The target is a thioesterase domain-containing protein from Alphaproteobacteria, and the sequence used may be a single domain of it.

Target sequence: MRRGEVCLSAPLRPETSQQQGFGHAALAFGLGDSAAGYAALTVMPEGREVVTSEMKIHLLAPARGLRLIARGRVVKPGRRLVIVSADVFAEEDGAETHIALLTGTMVPV

The starting design is a 66-residue minibinder: SKFYSLIIEAEGRVFEFEVPEEQFEELLSSPAFYEAFQRARELKAPRAIVRFNPDGSITVRPRRED

Modelled complex:
Amino acid sequence: MRRGEVCLSAPLRPETSQQQGFGHAALAFGLGDSAAGYAALTVMPEGREVVTSEMKIHLLAPARGLRLIARGRVVKPGRRLVIVSADVFAEEDGAETHIALLTGTMVPV
Amino acid sequence: SKFYSLIIEAEGRVFEFEVPEEQFEELLSSPAFYEAFQRARELKAPRAIVRFNPDGSITVRPRRED
């Protein structure tokens, strides 16, 4: 895993992961936003913090599976702004479905 | 309470977060979560555990590898 790349994973709960895949949109956004933010931190001096200035999510498919995987990366490590993206997948038995794409801007504080 | 487990892989290292189920969405992307991540990074260990305890305290420690 290189600098500016972060992978988060968390399980989907059986009670809430039924056939209502879009009901997991808030979780996909949270994981993607976090993955992108942590990725931004890895390209900055230690002790710095970031906040999300803006983050857009594109919902691509229902979330079905055992867990979500969010892969965040730095697109542009600017001095005042860090441009980031994240891809979120639903995973089951090694098979991944791309369920969301996030793009956004992190601001060092 | 049940704990929600979240795995962060960054910088060739693994950070295992344990968060109370009822607090998970609130804590995700919160300043407390970022602060805990930075504390775990400072350990410089290949694996770390971060536990958000139900009483509000946060445990950050290296995970021993045999």

The site comprises a target strand running from E5 to P11, a helical surface that includes L27, L31, S34, Y38 and L41, and loops bearing R13, E46 and R48. The binder pairs its first strand with the target strand and lays a loop and its first helix against the helical surface. All structures and binding effects described here are predictions from modelled interfaces, not measurements. Mutations are always in the binder, and each variant is built on and compared with the current lead, initially the starting design.

The Y34F/F37L/K44D variant shows much poorer predicted binding. In the lead, binder Y34 and F37 both rest on target Y38 and L41, and binder K44 forms a salt bridge with target E46. The mutations remove a hydroxyl, replace a ring with a smaller side chain and put an acid where it could repel E46. The variant cannot be placed reliably on the target, so these effects cannot be separated.

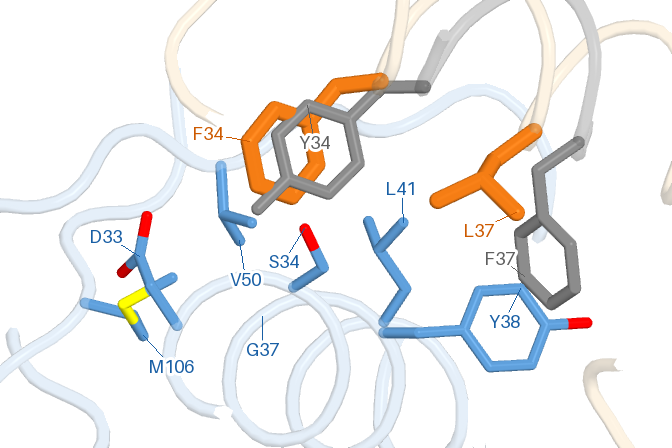
Binder mutations Y34F and F37L near target G37, Y38 and L41, with old side chains in gray, new ones in orange and target residues in blue. Dashes in these pictures mark polar contacts in a single prediction; some don't hold up in repeat predictions, and the text doesn't count them.

E9D/L28S/Y34F is likely to be strongly detrimental to binding relative to the current lead. Binder E9 pairs with target C7 through the backbone, and aspartate is generally less suited to a strand. Serine gives up the nonpolar bulk that binder L28 sets against target G30 and L31, while position 34 again loses its hydroxyl. No dependable binding mode emerges to show which matters most.

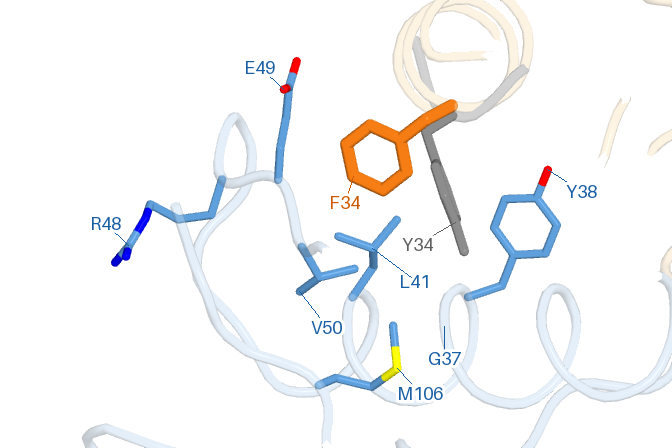
Y34F near target G37, Y38, L41 and V50, with the variant laid onto the earlier design's pose.

For L28N/F33I/Y34F, the predicted effect on binding is highly unfavorable. Asparagine brings a polar amide to the patch at target G30 and L31, and isoleucine removes the binder ring that touches target Y38. The new arrangement is uncertain. Y34F is common to all the variants so far, which casts suspicion on the loss of the hydroxyl, but it is never tested alone.

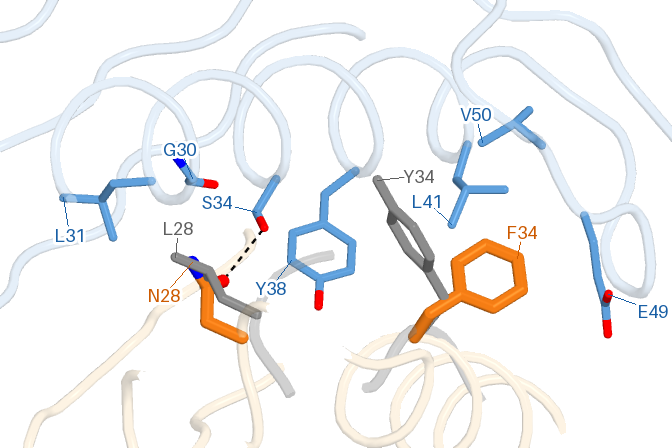
Y34F and L28N with target G30, L31, S34, Y38 and L41.

The S5L/R41F variant is predicted to bind far more weakly. Binder S5 only grazes target S9, A10 and P11, and binder R41 is just within reach of target L41 and T42. Both become hydrophobic, and the model no longer settles on a bound position. Such marginal contacts do not explain so large a loss.

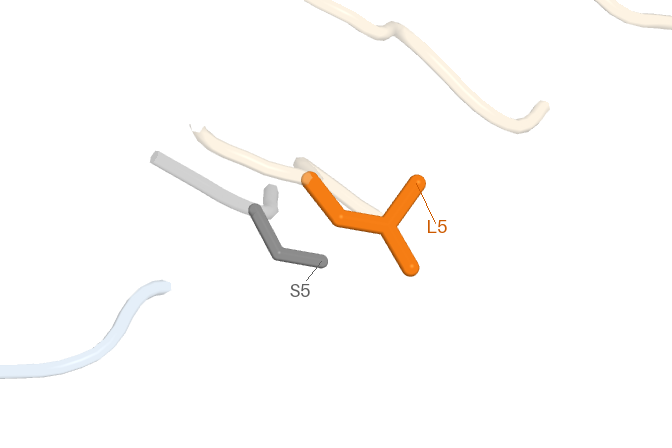
S5L, with no target residue close enough to be drawn.

Y4F/I7F/F37H is expected to harm binding severely. Binder Y4 lies against target P11 and R13 and hydrogen-bonds to the P11 backbone, which a phenylalanine side chain cannot do. I7F enlarges a residue paired with target S9, and F37H brings a more polar ring to target Y38 and L41. Any of these could contribute, as the variant's contacts are unresolved.

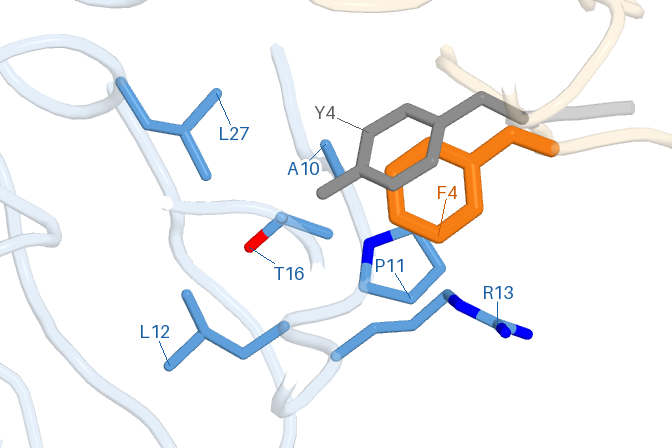
Y4F beside target A10, P11, R13 and L27.

The computed verdict on I7L/E11N is unfavorable. Binder I7 shares backbone hydrogen bonding with target S9, and leucine lacks the β-branching that helps favor a strand. Asparagine shortens and neutralizes binder E11, which leans on target T42. Both changes look modest, yet the modelled complex becomes unreliable.

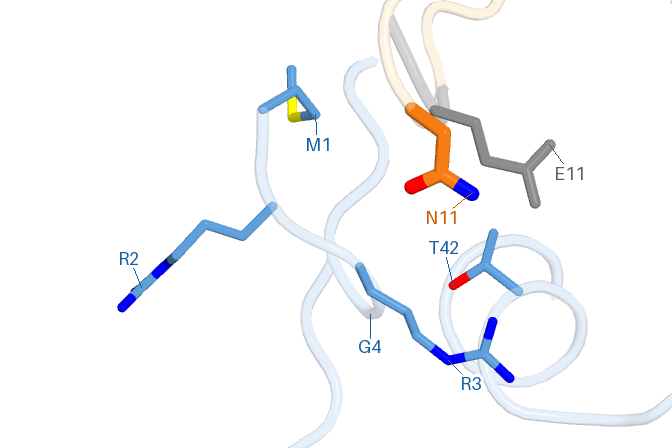
E11N near target M1, R2, R3 and T42.

The S5R/Q38D variant shows a steep fall in predicted binding, with no trustworthy placement. Binder Q38 hydrogen-bonds to the backbone of target R48. Aspartate is shorter and lacks the amide donor, so it may be unable to keep that link. S5R adds a long, charged side chain at a position of little contact, and its share is unknown.

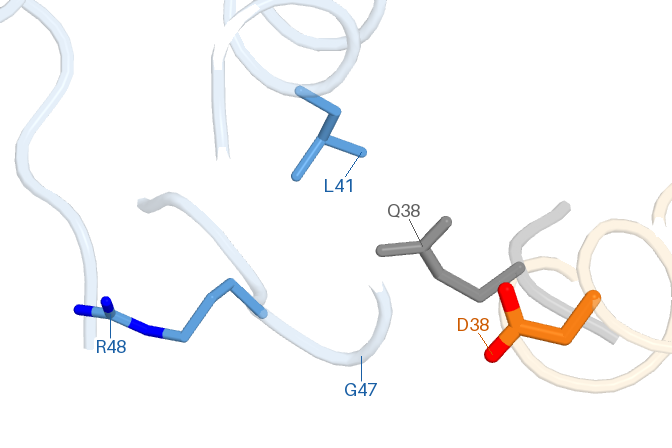
Q38D near target L41, G47 and R48.

Relative to the current lead, I8W/Y34L is likely to be very damaging to binding. Binder I8 fits against target L8 and Y38, where tryptophan may be too bulky. Leucine at binder position 34 removes the ring that spans target G37, Y38 and L41. Both explanations remain inferences because the variant's orientation is poorly defined.

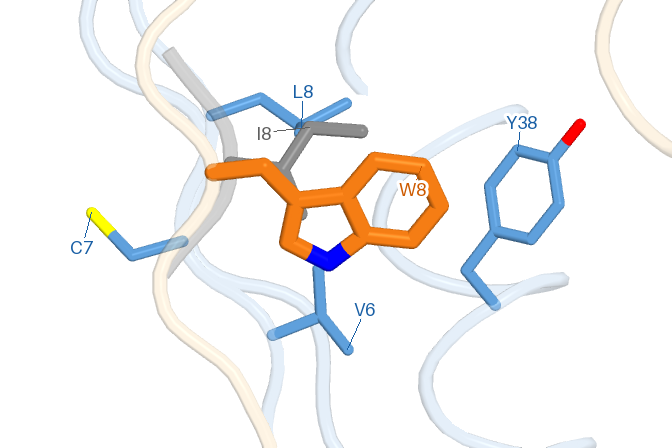
I8W with target V6, C7, L8 and Y38.

For F3P/E21R/R41E, the prediction is strongly unfavorable. Binder F3 has no persistent target contact, and E21 and R41 make only glancing ones. Proline could distort the first strand, while the charge reversals put an arginine near target R13 and a glutamate in the vicinity of target E46. Repulsion is plausible, but the model gives no clear complex in which to check it.

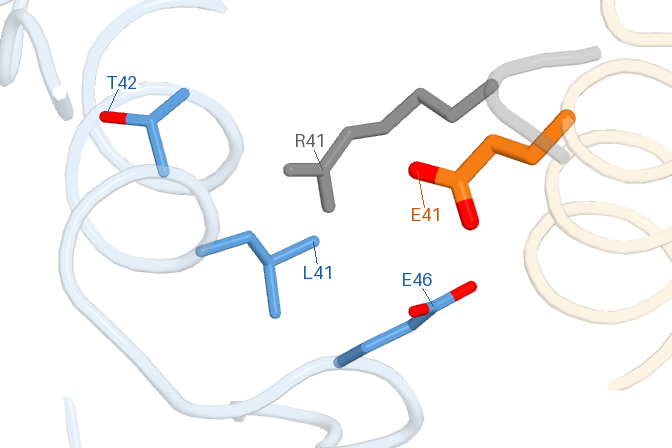
R41E near target L41, T42 and E46.

The K2S/F24A variant shows essentially unchanged predicted binding and is not carried forward. Binder position 2 makes no steady contact with either side chain, and alanine loses the contact of binder F24 with target L27. Binder A10 also leaves target V6, and binder L28 leaves target G30 and L31, while binder G12 gains backbone hydrogen bonding with target M1. The lost packing may be dispensable or offset by that gain.

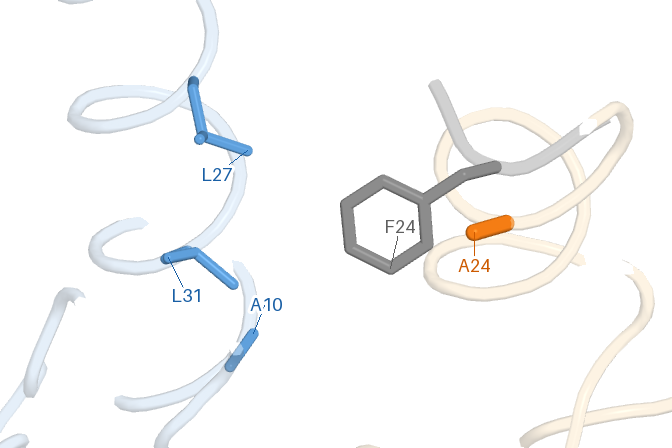
F24A near target A10, L27 and L31.

L6I/I8L/L28A is likely to be neutral for binding, and the lead is retained. Binder I6 keeps target L8 and adds target A10, while the leucine at binder position 8 keeps target L8 and Y38 and adds V6. Binder A28 exchanges packing on target G30 and L31 for a backbone hydrogen bond to target S34. The strand appears to tolerate similar aliphatic residues, and leucine at position 28 is not essential in this setting.

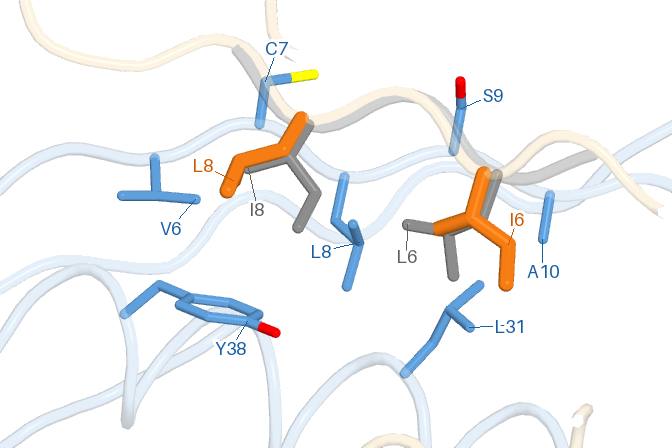
I8L and L6I with target V6, L8, A10, L31 and Y38.

The computed effect of F33Y/R41M on binding is unfavorable. Tyrosine adds a hydroxyl to the binder ring that meets target Y38, possibly where a polar group lacks a partner. Methionine removes the charge from binder position 41, near target L41 and T42. The fit to the target becomes uncertain, and neither mutation can be singled out.

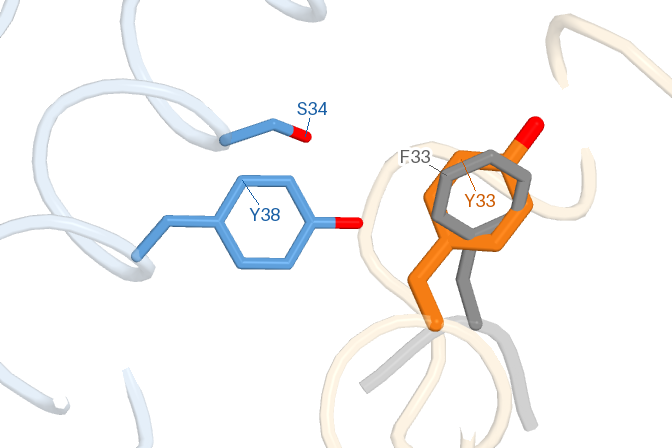
F33Y beside target S34 and Y38.

The F33V/F37L variant shows far poorer binding in the model. Binder F33 and F37 sit one helical turn apart and both contact target Y38, with F37 also reaching target L41. The replacements are still hydrophobic, yet no well-defined complex results. This suggests that the patch needs the size or flat shape of at least one of these rings.

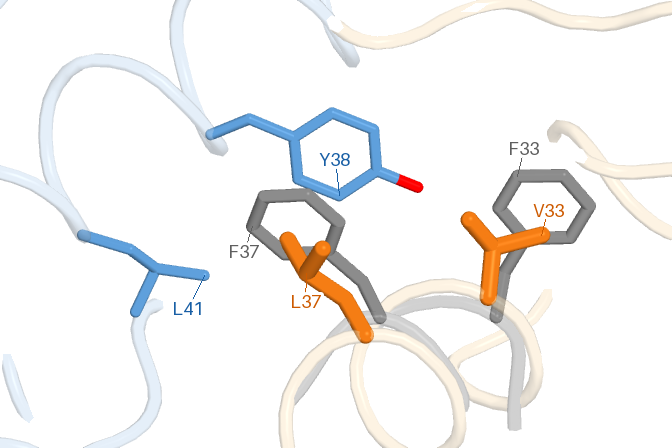
F37L and F33V with target Y38 and L41.

E11P/F37M is expected to impair binding greatly. Proline constrains the binder loop just after the paired strand, where E11 touches target T42. Methionine offers target Y38 and L41 a flexible chain in place of a rigid ring. Either could unseat the binder, whose position can no longer be assigned with confidence.

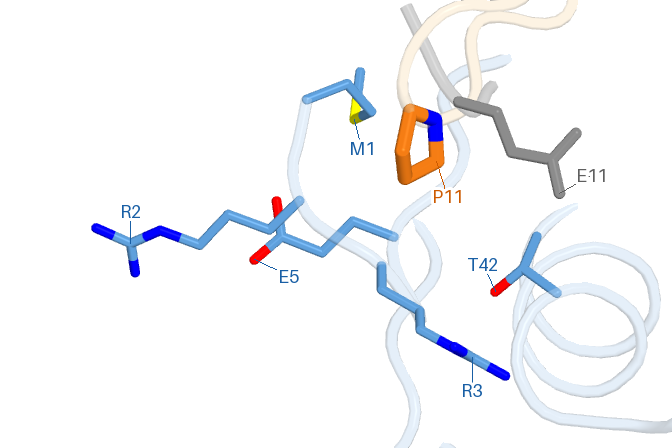
E11P near target M1, R3, E5 and T42.

For E9Y/F33Y/F37R, the predicted outcome is highly unfavorable. Arginine brings a charge to the largely nonpolar contact with target Y38 and L41, and binder position 33 gains a hydroxyl nearby. Tyrosine at binder position 9 could in principle keep the backbone pairing with target C7, so the helix mutations are the more obvious suspects. The modelled placement is too doubtful to confirm this.

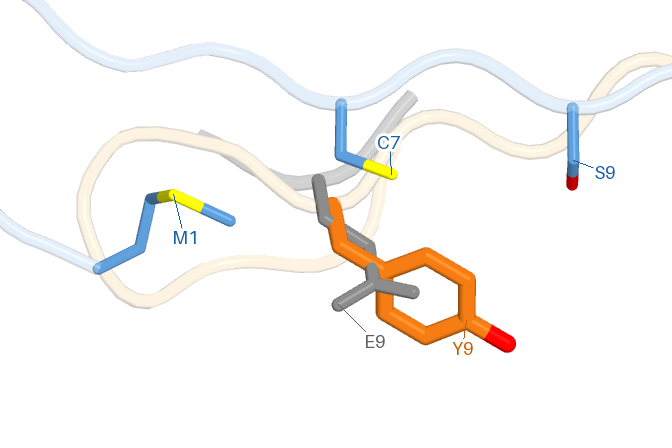
E9Y near target M1, C7 and S9, with the variant laid onto the earlier design's pose.

The I8A/Y34S/F37L variant shows poorer predicted binding and no clear binding mode. Each mutation shrinks a binder side chain that touches target Y38, presumably leaving it and the neighboring target L8 and L41 less well covered. The penalty is milder than in the other F37L variants, a difference that the contacts do not explain.

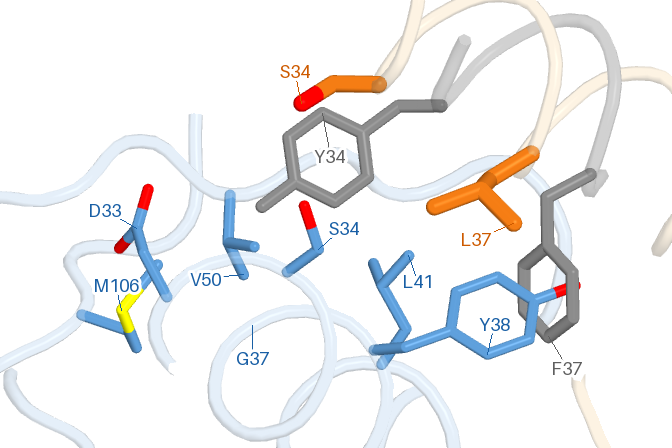
Y34S and F37L with target S34, G37, Y38, L41 and V50.

I8V/E9K/E25I is likely to be strongly beneficial for binding, and this variant becomes the current lead. Binder V8 still contacts target L8 and Y38, and binder K9 preserves the backbone pairing with target C7. Binder position 25, previously without a steady partner, now packs its isoleucine against target L27. Binder F33 also gains a backbone hydrogen bond to target Y38, and binder R41 settles onto target T42. The added hydrophobic contact is an attractive explanation, but the mutations are not tested separately.

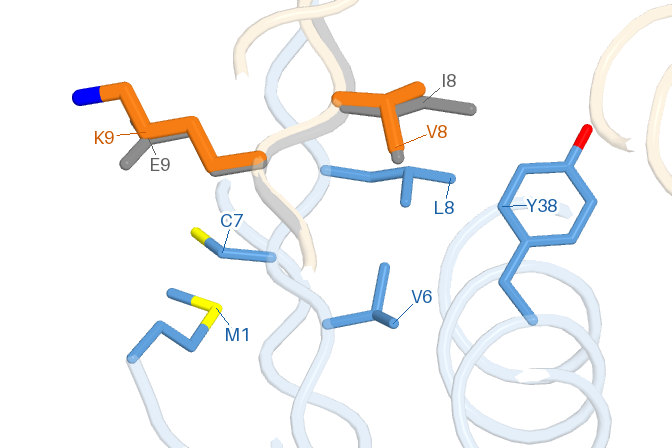
I8V and E9K with target M1, V6, C7, L8 and Y38.

Added to this new lead, E35K/A36G has a strongly favorable predicted effect and is kept. Neither binder position has a lasting target contact before or after mutation. Elsewhere, binder F17 gains contact with target Y38, and binder F33 extends to target L8 and S34. The effect therefore appears indirect. The reversed charge or the smaller, more flexible glycine may let the helix sit differently, although glycine usually destabilizes helices.

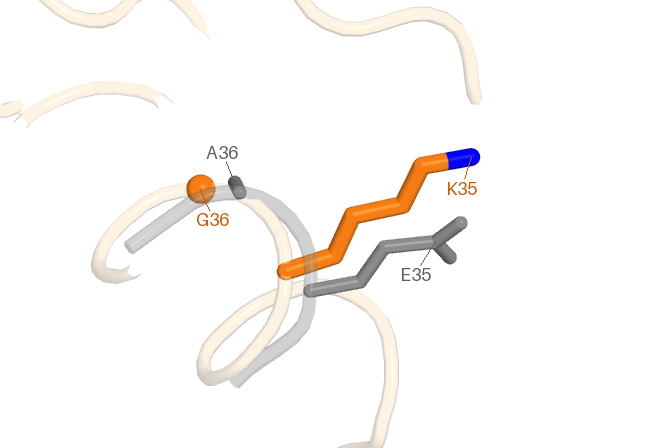
E35K and A36G, with no target residue close enough to be drawn.

The best design overall carries I8V, E9K, E25I, E35K and A36G. It is predicted to bind far better than the starting design, and its interface is modelled with confidence.

Final sequence: SKFYSLIVKAEGRVFEFEVPEEQFIELLSSPAFYKGFQRARELKAPRAIVRFNPDGSITVRPRRED

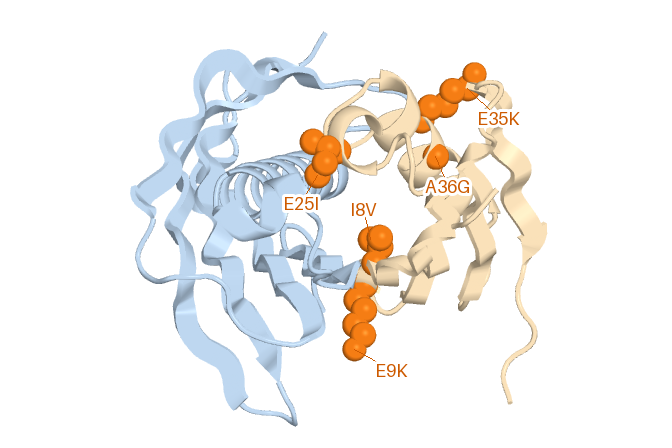
The final complex, with the target in pale blue, the binder in pale orange and side chains that differ from the start as orange spheres.

For this target, the predictions favor a paired strand next to an aromatic cluster. Binder positions 7 and 9 hydrogen-bond through the backbone to target S9 and C7, and are best served in these variants by isoleucine and lysine. Medium-sized aliphatic residues suit binder positions 6 and 8, near target L8 and Y38. Binder F17, F33, Y34 and F37 gather around target Y38, with Y34 and F37 also covering target L41. Every variant that alters F33, Y34 or F37 fares worse, although each such mutation is accompanied by others.

Around this core, the favored design sets a hydrophobic residue at binder position 25 against target L27, with F24 and L28 providing more replaceable packing. It keeps binder Y4 on target P11 and R13, and E11 and R41 on target T42. Its polar anchors are binder S29 with target D33 and S34, binder Q38 with the target R48 backbone, and binder K44 with target E46. It also carries K35 and G36, which suggests that positions outside the contact surface can matter. The predictions argue against shrinking the helix aromatics or making them more polar, and more tentatively against tryptophan or alanine at position 8, proline in or beside the paired strand, and acidic residues near target E46.